# Substitutions in a nanobody modelled against a DUF6894 protein

The starting design was a 120-residue nanobody (VHH) set against a DUF6894 domain-containing protein from Microvirga.

Target sequence: MVRYYFGIYEGSELVPDEEGSEFDSPEAAVHGAARAAAEIGTSQLVKGDLRDVVIEVRDERRQRVFTVTASMTIERHTPLSLVPHP

Starting nanobody: QVQLQESGGGLVQPGGSLRLSCAASGSDFSDSSFGWYRQAPGKQREQVATIGQFYLRKYADSVKGRFTISRDNAKNTVYLQMNSLKPEDTAVYYCNAFDLYDGGGFSDSWGQGTQVTVSS

Predicted complex (target, then binder):
Amino acid sequence: MVRYYFGIYEGSELVPDEEGSEFDSPEAAVHGAARAAAEIGTSQLVKGDLRDVVIEVRDERRQRVFTVTASMTIERHTPLSLVPHP
Amino acid sequence: QVQLQESGGGLVQPGGSLRLSCAASGSDFSDSSFGWYRQAPGKQREQVATIGQFYLRKYADSVKGRFTISRDNAKNTVYLQMNSLKPEDTAVYYCNAFDLYDGGGFSDSWGQGTQVTVSS
């Protein structure tokens, strides 16, 4: 088990993970980060929030080892009323 | 299906504190992500704070440094600690649970809300 830290970006600002989580391998950590990014991104999308979800994975030495990005878009094709924006 | 019950709302003076609780039941709590959202009269619902798997936390700019989201997986409960409350924080606060399934389906569950009123 190796401890990894999943920081999440709010725009250009990193919100750090001070607790960390343990994984059996780097591959398991990347899979966990990807799952989390997909979950956050899907939750945002269904609520009309199209901001990218960017998760930075750091190891026990706090070194950046992976970055996972989930991006969402909505393409408008019809002349309906504009959807309200944040 | 996740059922959510909020508690801890009330009337408080500016500068005061409240702790909101959201009890979850009906699914595996540890696999879900959770959030607090709020809606003031005449305003759209806005994200206040979210907490995911692996304790990934996000906060609205307006509450950073004052509010803290946490989860207790043993008690199936999510908390929002609200400090240094301002009249602008007055709203109905909703707990949200989100689950993404392996097949690409999802669930997006909401509580009934708890009123927070900050006034002198």

The structures, like every gain, loss and neutral effect reported here, were computational estimates rather than measurements. Numbering runs sequentially along each chain, not by an antibody scheme.

The binder's CDR2 lay against a largely hydrophobic target patch comprising F6, I8, F23, I40 and I55. CDR3 followed the target helix from R35 to K47, and binder framework residues Y37 and W110 also met target K47.

Each mutant was built on the current lead, initially the starting design, and replaced it only if predicted to bind better. All substitutions were in the binder.

## L56Y, D99E and Y101S

In CDR2, L56 contacted target F6, I8, I40 and I55. In CDR3, D99 lay near the like-charged target E39, and Y101 had no persistent partner. Following these substitutions, the target was predicted to be bound less well than by the current lead. No reliable placement emerged. Tyrosine may have been too bulky for the hydrophobic patch, although it was not tested alone.

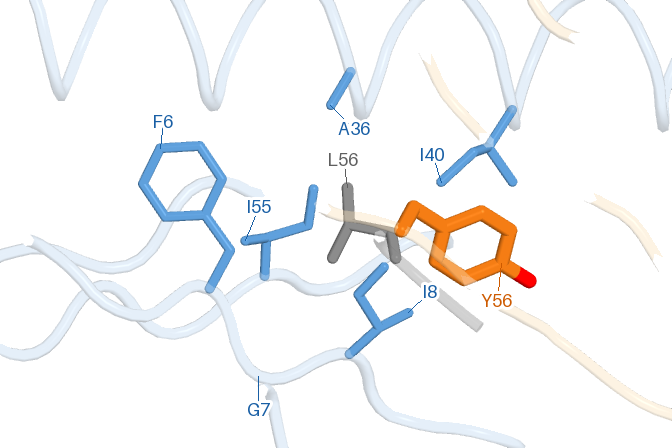
L56Y beside target F6, I8, I40 and I55, with the old side chain gray, the new one orange and target residues blue. Throughout, dashed lines are the polar contacts of just the one model drawn; the text goes by what most predictions agree on, which may be fewer bonds.

## N96H

N96, in CDR3, formed a hydrogen bond with target K47. With N96H in place, predicted binding was far weaker. The mutant could not be positioned with confidence, suggesting that the larger histidine ring fitted poorly where the amide had met the lysine.

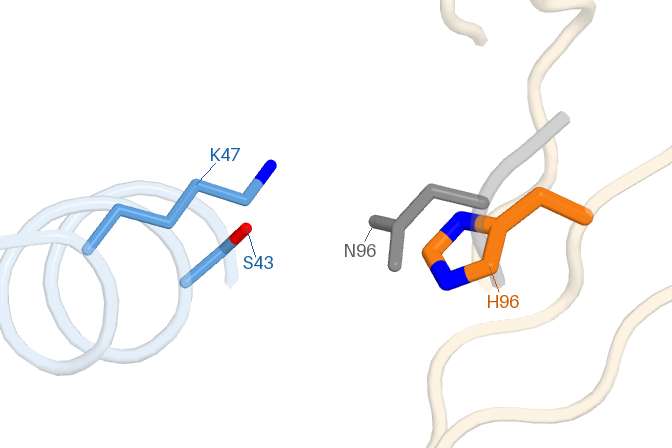
N96H with target S43 and K47.

## F98L and F106Y

Both CDR3 phenylalanines rested on the target helix, F98 against E39, T42 and S43, and F106 against V46. Following these substitutions, the binder was expected to bind much less tightly. Its orientation became uncertain. Losing the broad ring at position 98 was one possible cause.

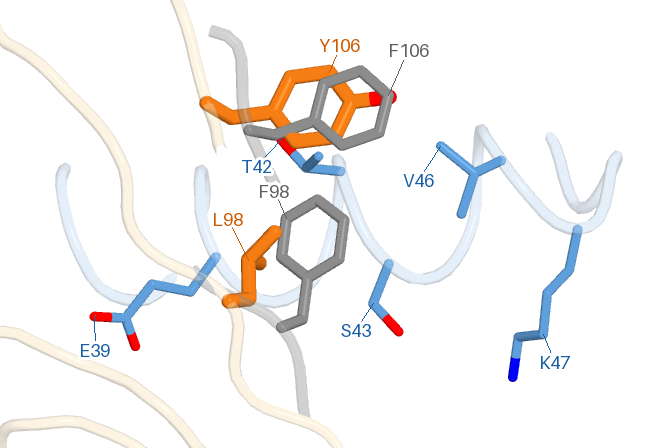
F98L and F106Y with target E39, T42, S43, V46 and K47.

## L56F and F98R

L56 occupied the hydrophobic patch around target F6 and I8, while F98 covered the helix near target S43. For this pair, the computed binding verdict was strongly unfavorable. No dependable complex was obtained. Either added bulk at 56 or a flexible, charged side chain at 98 could have been responsible.

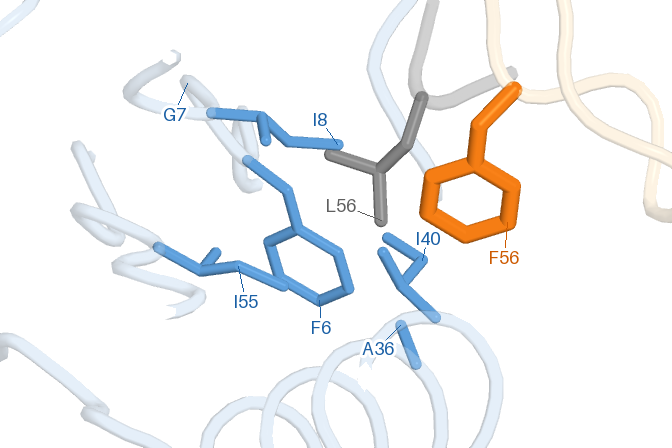
L56F with target F6, I8, I40 and I55.

## S32Y, F54Y and L56I

S32, in CDR1, grazed target E39. In CDR2, F54 contacted target F6, F23, G32 and A36, and L56 sat against target I8 and its neighbours. With these substitutions, predicted affinity fell sharply. The binding geometry was unresolved. A hydroxyl at 54 may have suited its nonpolar surroundings poorly, but the effects were not separated.

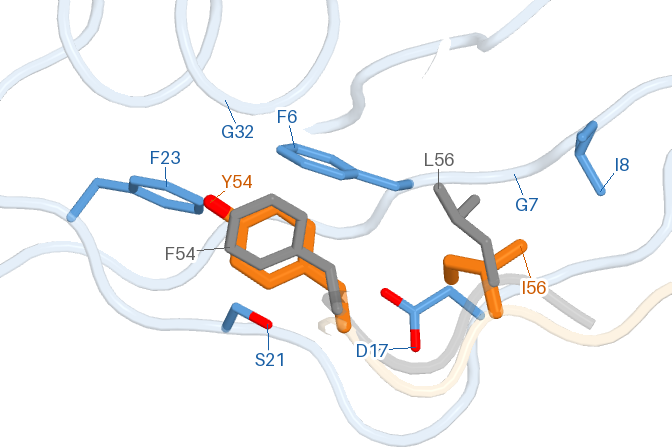
F54Y and L56I, overlaid on the earlier design's pose, with target F6, I8 and F23.

## Q53L

Q53, in CDR2, made only marginal contact with target R35 and E39. In this model, Q53L appeared to leave the binder better at binding, and the mutant became the current lead. L53 settled against target R35, A36 and E39. Leucine probably gained by covering the alanine and the aliphatic stems of the two charged residues.

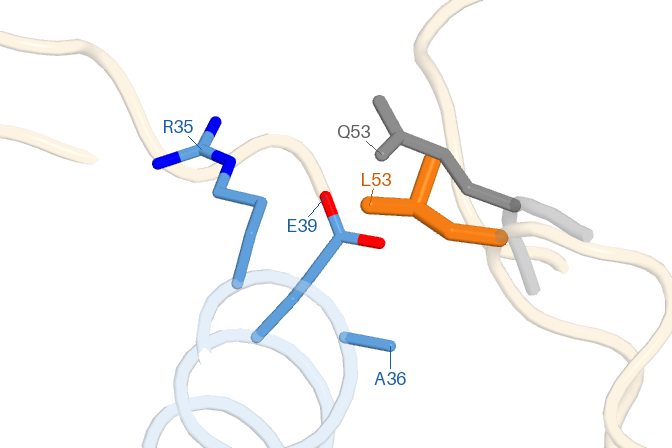
Q53L with target R35, A36 and E39.

## Y55K and L56Y

Y55, in CDR2, brushed target E19, and L56 contacted target F6, I8, I40 and I55. Following these substitutions, the target was predicted to be bound less well. K55 formed a salt bridge with target E19. Y56 contacted target I8, V15 and I40 and hydrogen-bonded to E10, but lost F6 and I55. Binder N96 also lost its bond to target K47. The new polar contacts apparently did not compensate.

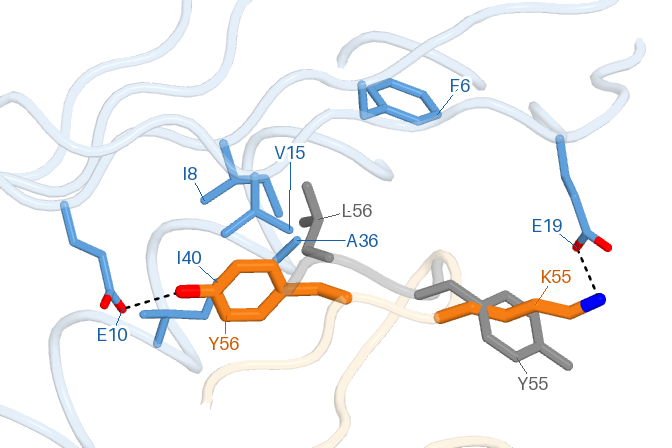
L56Y and Y55K with target F6, I8, E10, V15, E19 and I40.

## L56I and K58L

L56 lay in the hydrophobic patch, while K58, also in CDR2, contacted target I8 and E10 close to the positively charged target R51. With both substitutions in place, computed binding was stronger, and this mutant became the current lead. I56 retained target F6, I8 and I55, and L58 retained I8 and E10. Relief of repulsion from R51 plausibly helped. Isoleucine was evidently acceptable at 56, casting suspicion on S32Y or F54Y in the earlier triple mutant.

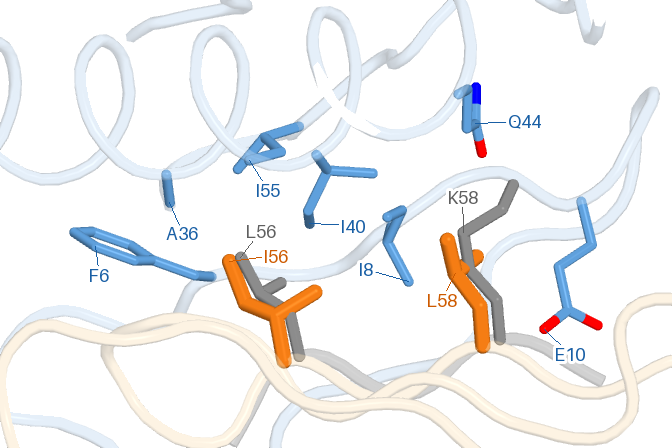
L56I and K58L with target F6, I8, E10, I40 and I55.

## Y59W and F98Q

Y59, in CDR2, made a backbone hydrogen bond to target E10, and F98 contacted target E39 and S43. Following these substitutions, the binder was expected to bind far less tightly. No credible arrangement was found. Every replacement of F98 had now accompanied a large predicted loss, implicating its ring, although none was tested alone.

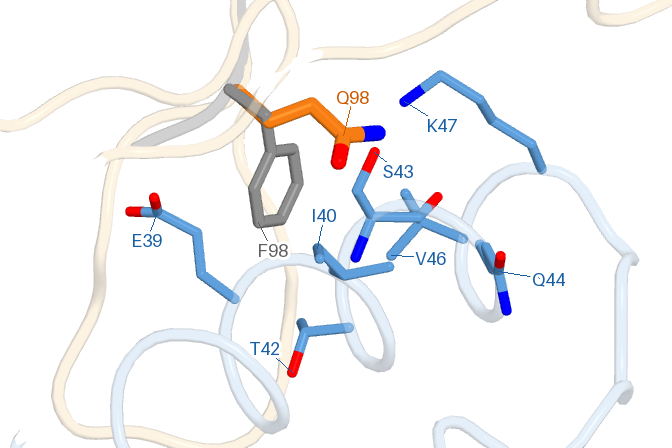
F98Q, overlaid on the earlier design's pose, with target E39, T42 and S43.

## Y55F and D108H

Y55 lightly touched target E19, while D108, in CDR3, formed a salt bridge with target K47. The computed verdict on this pair was strongly unfavorable. The binder had no well-defined position. Removing the negative charge opposite K47 seemed the likelier cause.

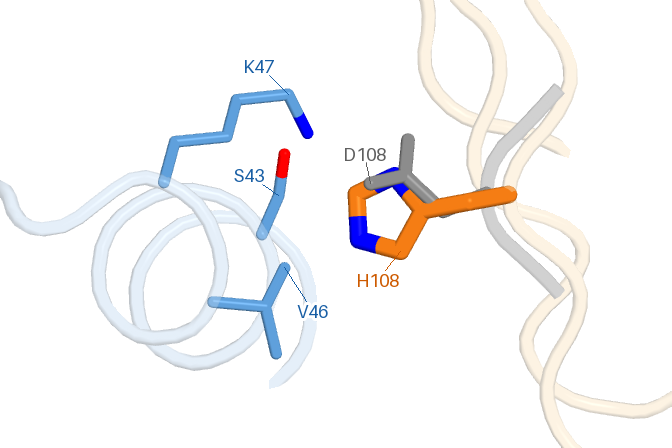
D108H, overlaid on the earlier design's pose, with target S43, V46 and K47.

## L100F

L100, in CDR3, lay against target A38 and E39, with a backbone hydrogen bond to the latter. With L100F, predicted affinity dropped steeply. The placement was unreliable, suggesting that a rigid ring suited this stretch of helix less well than leucine.

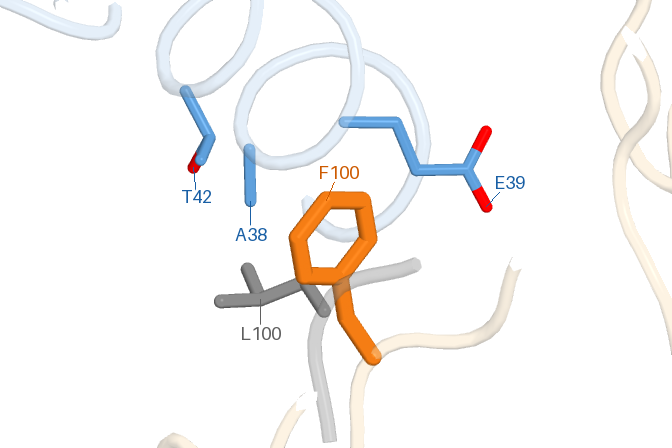
L100F with target A38, E39 and T42.

## Y55N and D99R

Y55 skimmed target E19, and D99 remained near the like-charged target E39. In this model, the two substitutions appeared to improve binding, and the mutant became the current lead. N55 hydrogen-bonded to E19, while R99 made only slight contact with E39. The new bond, the removal of repulsion, or both could have accounted for the gain.

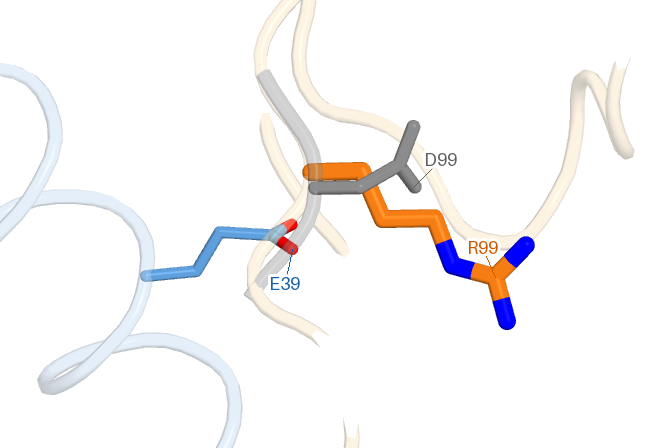
D99R with target E39.

## S32R, F54K and Y59L

S32 grazed target E39, F54 contacted target F6, F23 and G32, and the Y59 backbone bonded to target E10. Following these substitutions, the target was predicted to be bound less well. R32 found no lasting partner, and L59 preserved the backbone bond. K54 still reached F6 and F23 but lost G32, and probably paid for bringing a charge to a nonpolar surface.

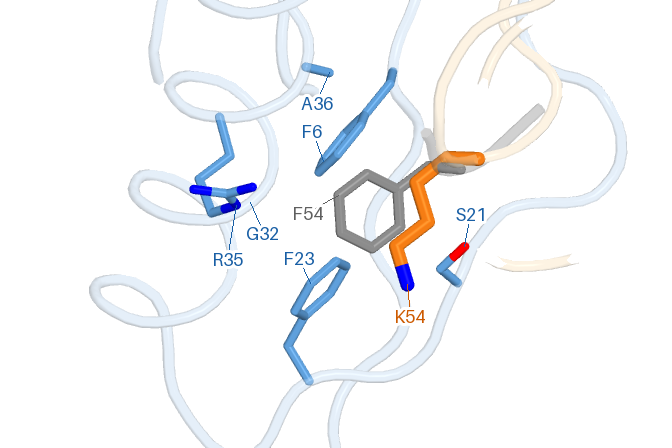
F54K with target F6, F23, G32 and A36.

## D28N, F106Y and D108E

D28, in CDR1, had no regular target contact, F106 touched target V46, and D108 paired with target K47. With these substitutions in place, computed binding was about the same, and the current lead was kept. N28 remained unengaged, while Y106 and E108 reproduced the old contacts, consistent with conservative changes. This tolerance pointed to F98L as the main problem in the earlier F98L and F106Y mutant.

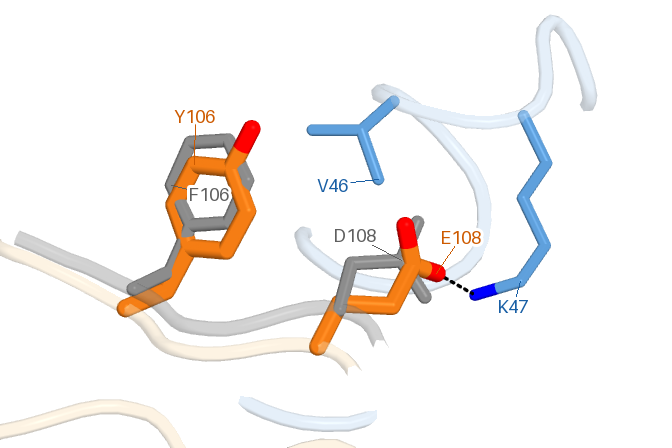
D108E and F106Y with target V46 and K47.

## L58F and L100F

L58 contacted target I8 and E10, and L100 contacted target A38 and E39. Following these substitutions, the binder was expected to bind much less tightly. Both rings kept those partners, and F100 also reached target T42 but lacked the backbone bond to E39. Given the result for L100F alone, position 100 probably contributed to the loss.

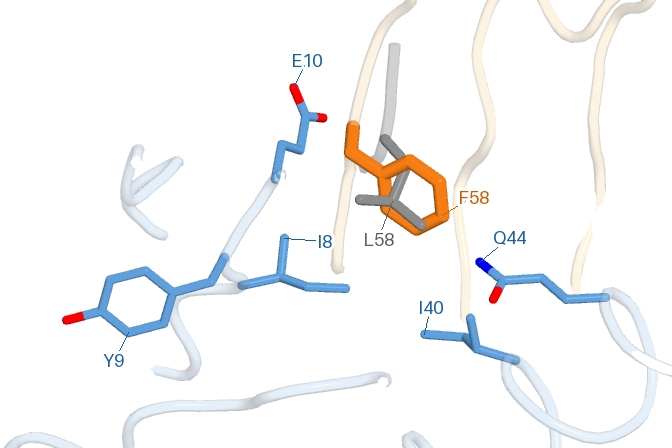
L58F with target I8, E10, I40 and Q44.

## G105I, F106Y and D108E

G105, in CDR3, had no persistent target contact, F106 touched target V46, and D108 paired with target K47. The computed verdict was favorable, and the mutant became the current lead. E108 kept the salt bridge, while Y106 now covered target T42, S43 and V46 and hydrogen-bonded to K47. I105 itself had no stable partner. Because the other two substitutions had been neutral alongside D28N, isoleucine may have acted indirectly, restricting the loop so that Y106 lay along the helix.

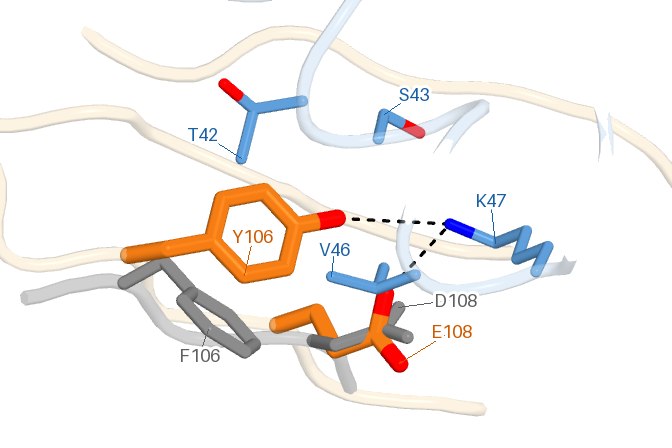
F106Y and D108E with target T42, S43, V46 and K47.

## D28N and Y101D

Neither D28 nor Y101 consistently contacted the target. With these substitutions, predicted affinity stayed about where it was, and the current lead was kept. Both new residues also remained unengaged, which probably explained the neutral result. A new salt bridge between binder D102 and target R35 brought no evident benefit.

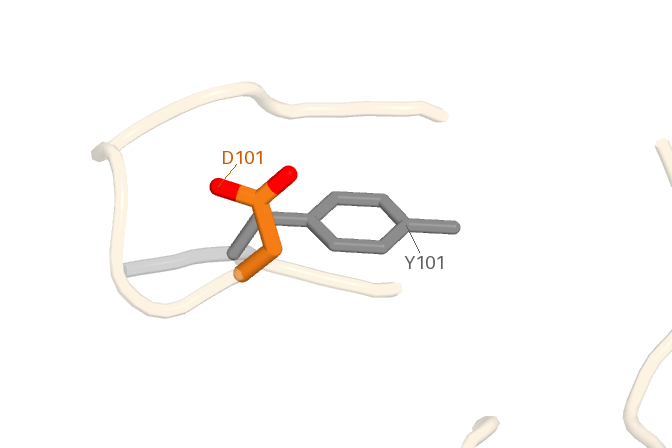
Y101D, with no target residue close enough to be drawn.

## The final design and the target's preferences

The best design carried Q53L, Y55N, L56I, K58L, D99R, G105I, F106Y and D108E. It had a confidently modelled interface and was predicted to bind far better than the starting nanobody.

Final sequence: QVQLQESGGGLVQPGGSLRLSCAASGSDFSDSSFGWYRQAPGKQREQVATIGLFNIRLYADSVKGRFTISRDNAKNTVYLQMNSLKPEDTAVYYCNAFRLYDGGIYSESWGQGTQVTVSS

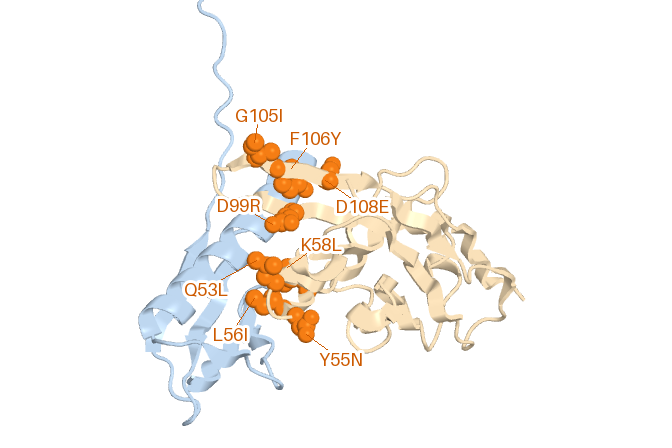
The final complex, with the target pale blue, the binder pale orange and side chains differing from the start as orange spheres.

In CDR2, the predictions favored nonpolar side chains: L53 against target A36, F54 against target F6 and F23, and aliphatic I56 and L58 around target I8. At the polar edge, N55 supplied a hydrogen bond to target E19.

In CDR3, they favored F98 and L100 along the target helix, no acid at 99 near target E39, and Y106 preceded by isoleucine. Target K47 was best served by hydrogen bonds from N96 and Y106 and an acid at 108.

The predictions argued most directly against histidine at 96 and phenylalanine at 100. Combined substitutions also suggested avoiding aromatics at 56, added polarity at 54, and loss of the ring at 98 or the negative charge at 108.